# Fitting a minibinder to a uracil-DNA glycosylase-like domain

The surface this binder covers combines an arginine-rich helical patch with polar neighbouring loops. It belongs to a uracil-DNA glycosylase-like domain-containing protein from Bacteroidales, and the minibinder has 72 residues.

Target sequence: MNAEFAKTLRRRLYPLYESLIQSVKGFSYSKAFFCMQWGRNFPESEHAGILFVGRATNGWITDEEDIDVLFGNTADRIFNRDDQMQWVENSEGNNNGYNSRRSAFWRVIKRVSEYYYPEDWSSYIAWSNVCKVAPFNGGNPNNELYYAQLETCLKILEIEIEQLSPRIIVFLTGENWVQDFLSYLNHENYDQAIECKSWGEYKSTAYLIKNTIMICSEHPQGKNENLHSKAIIDIINDLK

Starting binder: VILASDEFTDDEIDEIIDKMWDQEDKIGEGSKEFYFELNGEDYFGVFFQYEDYDELYVKNEDGEWIDLFLKN

Structure prediction before any mutation:
């Protein structure tokens, strides 16, 4: 991604992250603030590349909550002009700190991504979450934290998608986590599914929203990862 | 417990994971036991699923447990 992309994204997101910090101020525990991460080889063309979207972070690199530090000169906080995804591959098998091999989420993303990008797979994708705020020490936001951040997170995700301009978005969230976000992005226009793949007792459903293929699927934890990744790959290949 | 890199290549680890998931009748909730063949040898594996992370162990020919998700 070029320097203008990061500069424009930073400028648009700054006031929203000010609002986000204020909206969650009443929660006493340490919080992680997340922003979209992208690989150095993410396609620069409009409507190209794959964005994977999770629920929230499960542990993060900092509990910093000062907007000027989050958006400051330390590029490794929210924005990185180089590759922000290499840590996923580099953490595979770690016995100290995060180990992405232990994560069903990252194992499914790896399998889908390696199908299209056999080498340096993490450098070709982007990653976001529907919830930009989570407990610092791990776990998902509870309902109170979810609704406190929701209105601002809707706007942040919309800007992330507009600026990144991916061809494909894969939500690995389950329906309950993504429903509000899809309704917002589609402006409550109820487009019908353009494809659906069943895999075991689950399904993955594709929609065309704002000229982007949005695949709504499950969180991978506790599910057959070969069937899950195959369903996603089959949808992507069917909808070239 | 033995590190996976002392016994298997990264490609072999990926193949073991694939063989585990291809056994539909043995995949369920909680811990899962499975048998597989790799390079002409028979192996026994156990997959543990926790709330937000998983573990995968394989028993080698000497009866020692290898942590397949642990590299170093």
């Amino acid at each position: 991604m070029n320097a203008e992309f990061a500069k424009t994204l930073r400028r648009r997101l700054y006031p929203l992250y000010e609002s986000l910090i204020q909206s969650v101020k009443g929660f006493s525990y340490s919080k992680a603030f997340f922003c979209m991460q992208w690989g150095r080889n993410f396609p620069e063309s409009e409507h190209a590349g794959i964005l994977f979207v999770g629920r929230a972070t499960n542990g993060w690199i900092t509990d910093e909550e000062d907007i000027d530090v989050l958006f400051g000169n330390t590029a490794d906080r929210i924005f990185n002009r180089d590759d922000q995804m290499q840590w996923v591959e580099n953490s595979e098998g770690n016995n100290n700190g995060y180990n992405s091999r232990r994560s069903a989420f990252w194992r499914v993303i790896k399998r889908v991504s390696e199908y299209y990008y056999p080498e340096d797979w993490s450098s070709y994708i982007a990653w976001s979450n529907v919830c930009k705020v989570a407990p610092f020490n791990g776990g998902n936001p509870n309902n109170e934290l979810y609704y406190a951040q929701l209105e601002t997170c809707l706007k942040i995700l919309e800007i992330e998608i507009e600026q990144l301009s991916p061809r494909i978005i894969v939500f690995l969230t389950g329906e309950n986590w993504v429903q509000d976000f899809l309704s917002y992005l589609n402006h409550e226009n109820y487009d019908q599914a353009i494809e659906c793949k069943s895999w075991g007792e689950y399904k993955s459903t594709a929609y065309l929203i704002k000229n982007t293929i949005m695949i709504c699927s499950e969180h991978p934890q506790g599910k057959n990862e070969n069937l899950h990744s195959k369903a996603i790959i089959d949808i992507i290949n069917d909808l070239k | 417990v033995i590190l996976a890199s002392d016994e298997f290549t990264d490609d072999e680890i990926d193949e073991i994971i694939d063989k585990m998931w291809d056994q539909e009748d043995k995949i369920g909730e909680g811990s899962k036991e499975f048998y597989f063949e790799l390079n002409g040898e028979d192996y026994f594996g156990v997959f543990f699923q926790y709330e937000d992370y998983d573990e995968l162990y394989v028993k080698n020919e000497d009866g020692e447990w290898i942590d397949l998700f642990l590299k170093n």

All structures and binding outcomes here are computational estimates, and none has been measured. Each mutant is built from, and compared with, the best design so far.

## The first helix and the central strands

What does W21L+Y53W do, in the binder's first helix and a loop between strands?

Result: Predicted binding is weaker. Trp21 lies along target residues Lys223 to Asn226, hydrogen bonding to Asn224 and Glu225. The smaller leucine touches only Arg111 and Glu225 and loses those bonds. Trp53 meets the target's Arg102 just as tyrosine does, so the helix change is the likelier cause.

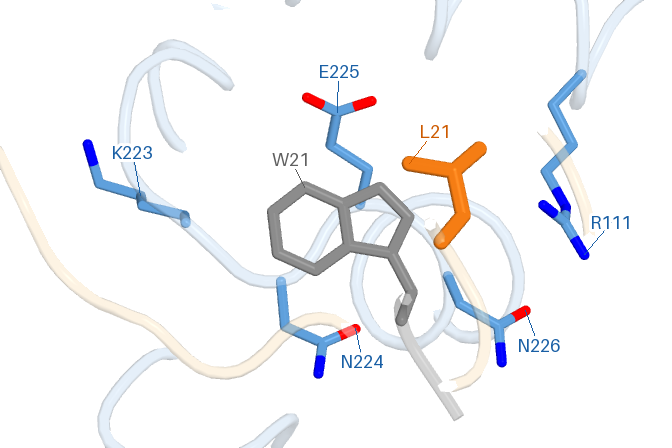
W21L beside Arg111 and Lys223 to Asn226, with the old side chain gray, the new one orange and target residues blue. Here and below, any dashes link polar atoms that lie close in one sampled model; the text follows the consensus of the predictions, so the two can differ.

How does Q49P+D54Y, on the second and third strands, fare?

Result: It is predicted to weaken binding sharply, and no reliable complex emerges. The binder's Asp54 forms a salt bridge with the target's Arg107 and hydrogen bonds with Arg102 and Gln221. Tyrosine removes the charge, while proline may distort the strand where Gln49 grazes the target.

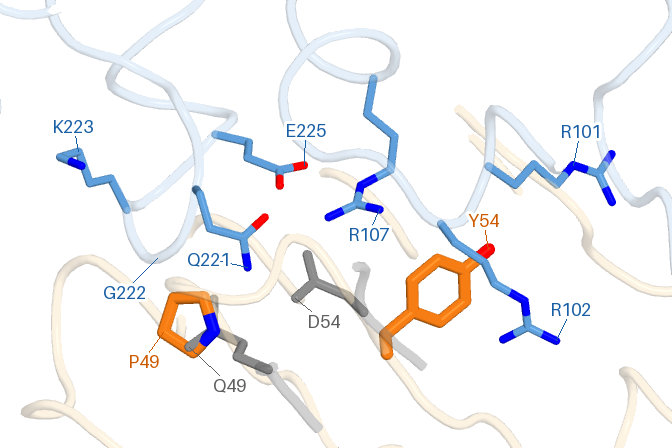
D54Y and Q49P, overlaid on the earlier pose, near Arg102, Arg107 and Gln221.

What about E51D+D54Y?

Result: Predicted binding is again much weaker, with the binder's placement uncertain. Glu51 only brushes the target's Gln221, and aspartate keeps its charge. Suspicion falls on the shared D54Y, though it is never tested alone.

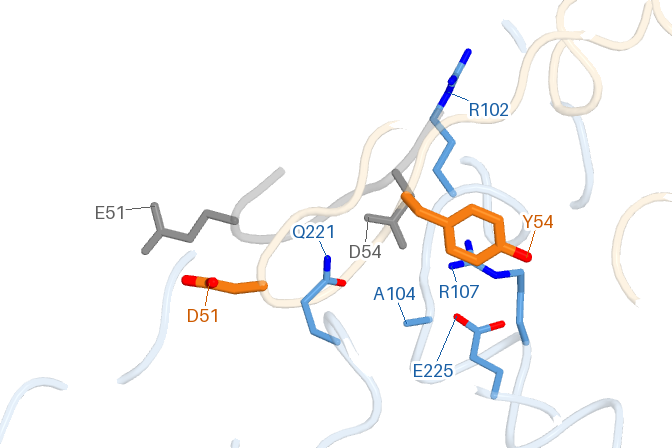
D54Y and E51D, overlaid on the earlier pose, near Arg102, Arg107 and Gln221.

## The binder's tail and its neighbours

What follows from D18Y+F69K, in the helix and the C-terminal tail?

Result: The pair is predicted to diminish binding greatly, leaving no trustworthy pose. Asp18 pairs with the target's Arg111, and Phe69 rests against Arg101, Arg102 and Arg107. The mutant gives up an acid and swaps a flat ring for a positive charge that those arginines probably repel.

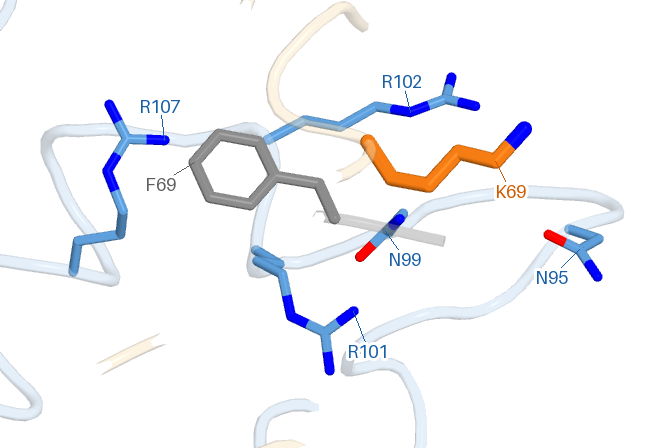
F69K beside Arg101, Arg102 and Arg107.

How does D67Q+K71P, in the fourth strand and tail, compare?

Result: Predicted binding is far weaker, and the binder has no settled position. Neutral glutamine cannot reproduce Asp67's salt bridge to the target's Arg102. Lys71 shares a backbone hydrogen bond with the target's Gly93, which proline, being rigid and lacking an amide hydrogen, could disrupt.

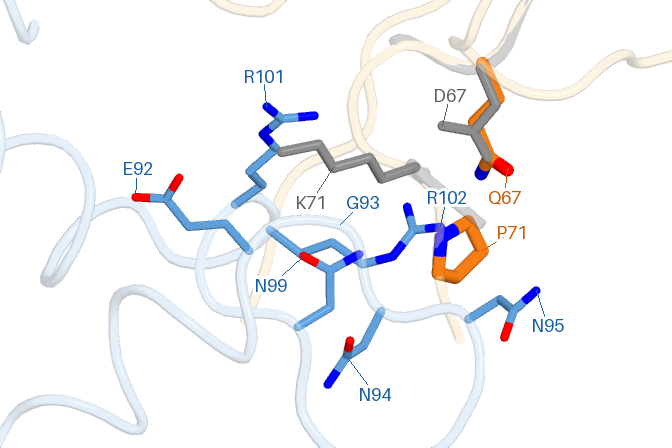
K71P and D67Q, overlaid on the earlier pose, near Gly93, Arg101 and Arg102.

What happens with D10M+F69Y+L70I?

Result: These changes are predicted to weaken binding substantially, and the complex cannot be modelled with confidence. Methionine removes the charge pairing Asp10 with the target's Arg101. Tyrosine adds a hydroxyl among the arginines, and isoleucine reshapes the side chain lying against the target's Asn95. Their effects cannot be separated.

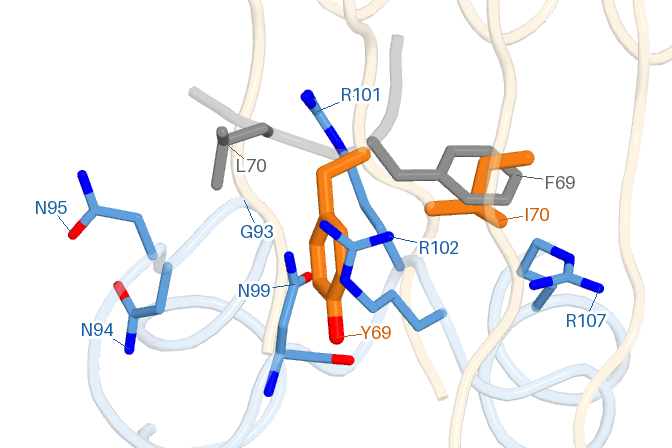
F69Y and L70I, overlaid on the earlier pose, near Asn95, Arg101, Arg102 and Arg107.

## Loops facing the target

What does K26N+I27L+L70D do, after the helix and in the tail?

Result: It is predicted to strengthen binding and becomes the best design so far. Neither Asn26 nor Leu27 touches the target consistently. Asp70 trades leucine's contact with the target's Asn95 for glancing ones with Gly93, Asn95 and Arg102, while binder Asp10 gains a salt bridge to Lys110. Extra negative charge may suit this basic surface, but no single change can be credited.

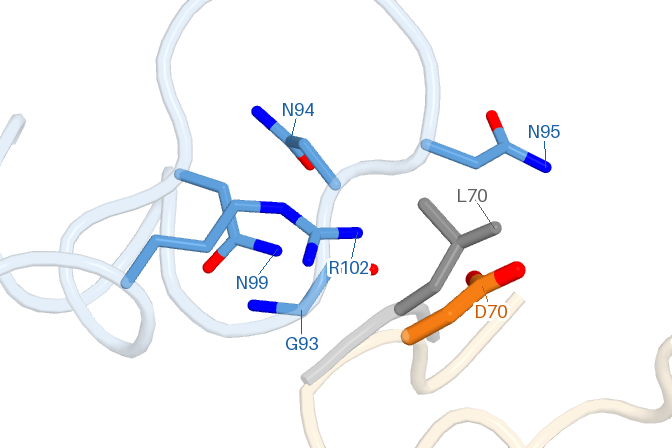
L70D near Gly93, Asn95 and Arg102.

How does Y50E+F69V fare on this new background?

Result: Predicted binding is much weaker, with no dependable pose. Tyr50 makes a hydrogen bond involving the backbone with the target's Gln221. Both changes remove an aromatic ring, and valine is probably too small to cover the arginines that Phe69 meets.

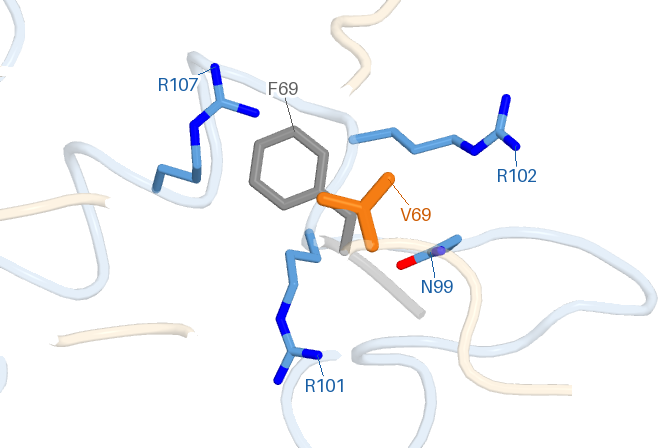
F69V among Asn99, Arg101, Arg102 and Arg107.

What about Y50F+K71M?

Result: The mutant is predicted to diminish binding markedly. Phe50 keeps the bond to the target's Gln221, and Met71 keeps the bond to Gly93 while also touching Arg101. Binder Asp10 and Asp14 lose salt bridges to Lys110 and Arg111, but hydrogen bonds appear elsewhere. The contacts do not clearly explain so large a drop.

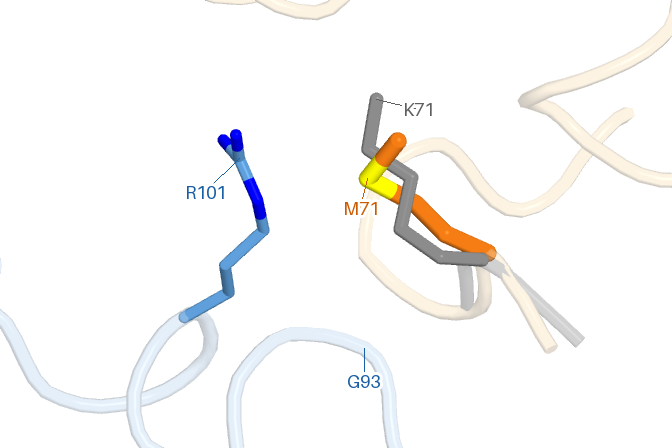
K71M beside Gly93 and Arg101.

## Around the target's arginines

What comes of I13Q+D54W, in the helix and third strand?

Result: Predicted binding is far weaker, and no convincing arrangement is found. Ile13 only skims the target's Arg101. Tryptophan, like tyrosine earlier, puts a bulky neutral ring where Asp54 pairs with Arg107, making it the more plausible cause.

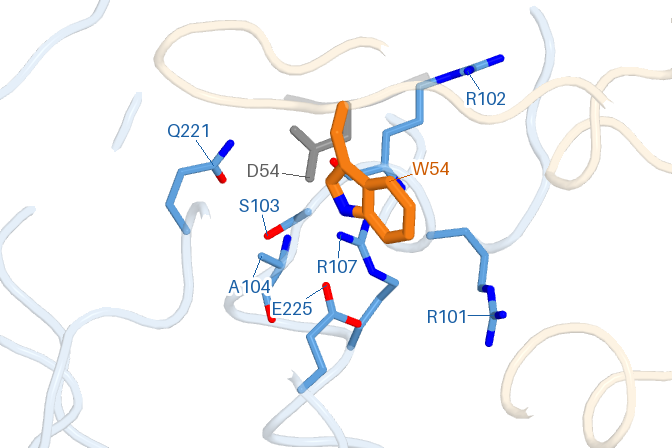
D54W, overlaid on the earlier pose, near Arg102, Arg107 and Gln221.

How does F47M+D52N+F69S compare?

Result: It is predicted to weaken binding severely, leaving the pose unresolved. Phe47 has just a slight contact with the target's Arg107, and Asp52 hydrogen bonds to Asn58, as asparagine could in principle. Serine removes the broad ring at binder position 69, perhaps the costliest loss.

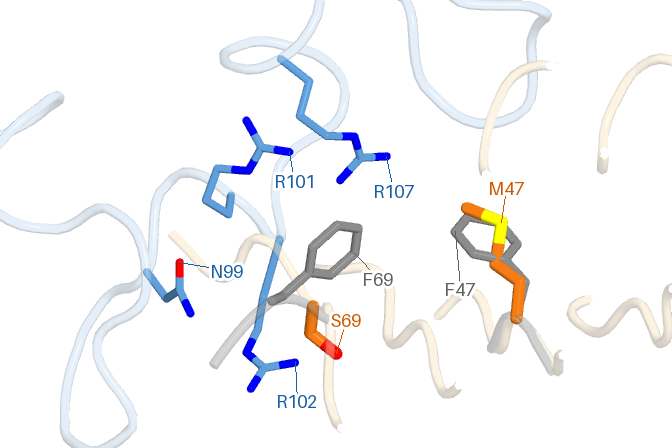
F69S and F47M, overlaid on the earlier pose, near Arg101, Arg102 and Arg107.

What does D54E+K71L do?

Result: Predicted binding is weaker. Glu54 retains the salt bridge to the target's Arg107 and the backbone bond to Arg102, but loses the hydrogen bond to Gln221. Leu71 preserves the contacts with the target's Gly93. The milder decline than with aromatic residues at 54 suggests that charge matters there, and that length may too.

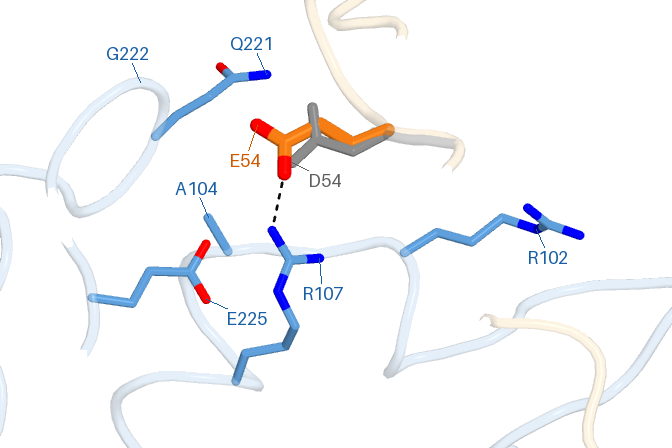
D54E beside Arg102, Arg107, Gln221 and Glu225.

And D14E+F69Y?

Result: Together they are predicted to diminish binding greatly. Asp14 has a salt bridge and a hydrogen bond with the target's Arg111; the longer Glu14 loses both and sits near the target's similarly charged Glu114. Tyr69 keeps phenylalanine's contacts, although a cost from its hydroxyl cannot be excluded.

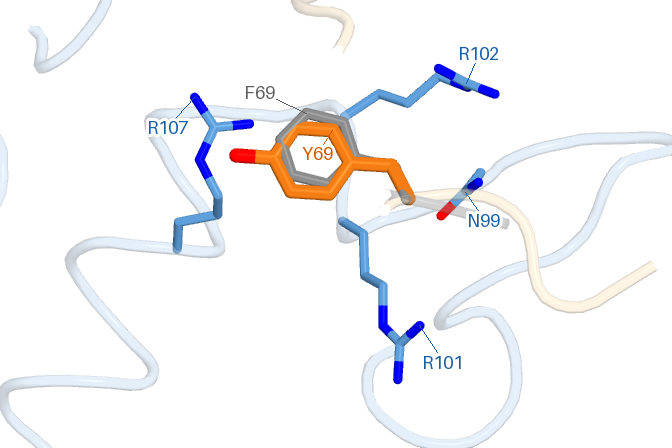
F69Y against Asn99, Arg101, Arg102 and Arg107.

What happens with D14E+Y53M+F69L?

Result: Predicted binding is much weaker, and the binder cannot be placed reliably. Besides lengthening Asp14, this mutant removes the rings of Tyr53 and Phe69, both of which lie against the target's Arg102. Aliphatic chains may be poor substitutes beside arginine's flat, charged end.

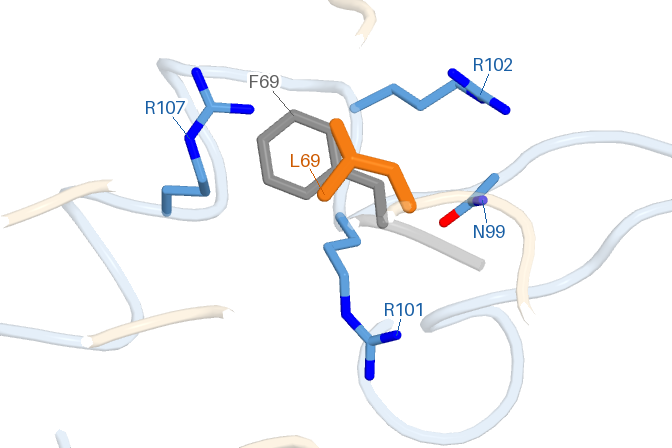
F69L near Arg101, Arg102 and Arg107.

## The helix, strands and tail together

How does D11E+I16V, within the helix, fare?

Result: It is predicted to boost binding, and both changes are carried forward. Neither position contacts the target steadily before or after, and binder Asp14 loses its hydrogen bond to the target's Arg111. The contacts leave the gain unexplained.

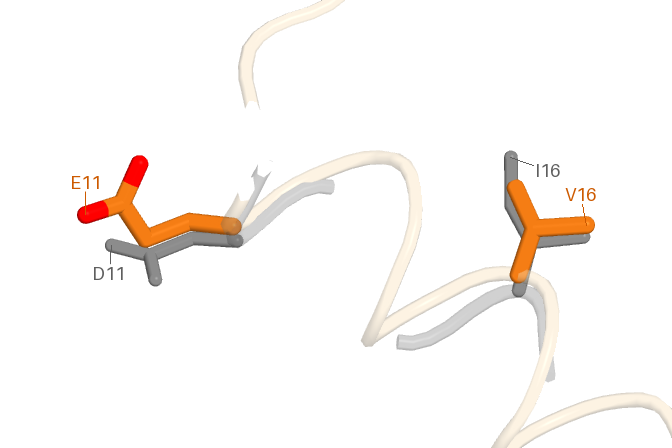
D11E and I16V, with no target residue close enough to draw.

What about Q49R+L68M, in the second strand and tail?

Result: Predicted binding is stronger, making this the best design so far. Gln49 rests against the target's Gln221, and the longer arginine also reaches Gly222. Met68 gives up leucine's faint contact with Arg101. Binder Asn26 and Leu27 now hydrogen bond to the target's Glu201 and Gly222, respectively. This wider coverage may outweigh the loss of Asp14's salt bridge to Arg111.

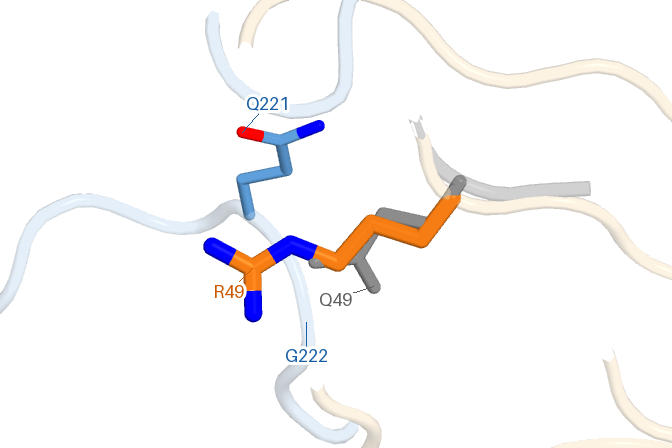
Q49R beside Gln221 and Gly222.

What does D52G+D54Y+K71Y do?

Result: The combination is predicted to weaken binding drastically, with no credible pose. Glycine removes the side chain that meets the target's Asn58, Tyr54 cannot form a salt bridge with Arg107, and Tyr71 adds bulk beside Gly93. Any of these could contribute.

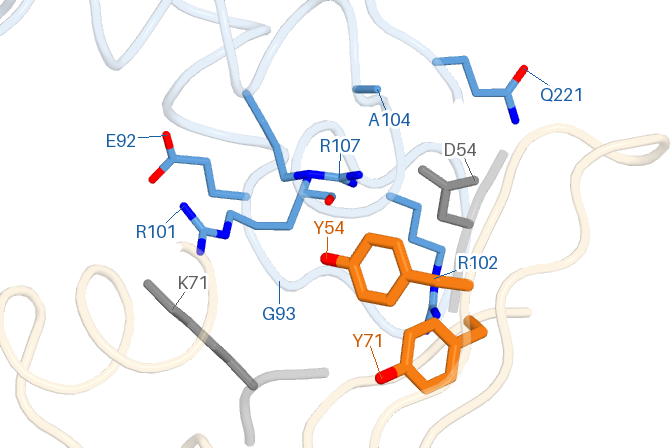
D54Y and K71Y, overlaid on the earlier pose, near Gly93, Arg102, Arg107 and Gln221.

## What this target wants

The best design overall carries D11E+I16V+K26N+I27L+Q49R+L68M+L70D. Its interface is modelled confidently, and its predicted binding is far stronger than the starting binder's.

Final binder: VILASDEFTDEEIDEVIDKMWDQEDNLGEGSKEFYFELNGEDYFGVFFRYEDYDELYVKNEDGEWIDMFDKN

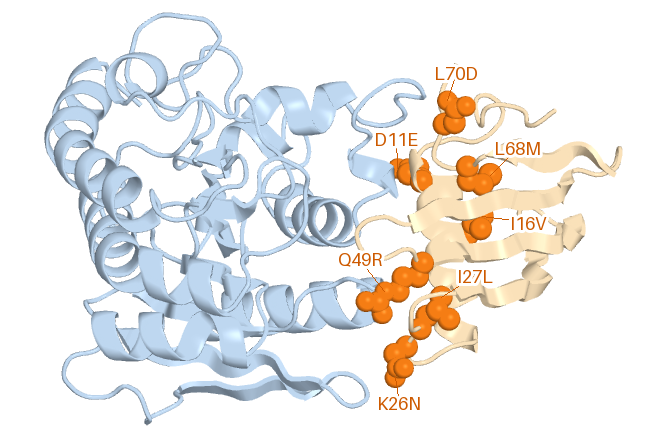
The final complex, with the target pale blue, the binder pale orange and side chains that differ from the start as orange spheres.

The predictions favor short acids and aromatic rings facing the target's arginines. In the final model, binder Asp14 pairs with Arg101, Asp18 with Arg111, Asp54 with Arg107 and Asp67 with Arg102. Phe69 lies against Arg101, Arg102 and Arg107, with Tyr53 also meeting Arg102. Every mutant that replaces Asp54 or Phe69 has weaker predicted binding, although each carries other changes too.

Along the target's stretch from Gln221 to Glu225, the models favor a large ring at binder position 21, a long side chain such as arginine at 49, and backbone hydrogen bonds from Leu27 and Tyr50. At the edges, Asp52 meets the target's Asn58, and Lys71 bonds to Gly93 through the backbone.

The predictions argue against bulky neutral residues at binder position 54, losing the ring at 69, lengthening Asp14 and putting proline at 49 or 71. They favor keeping the central contacts intact and exploring positions that touch the target lightly or not at all.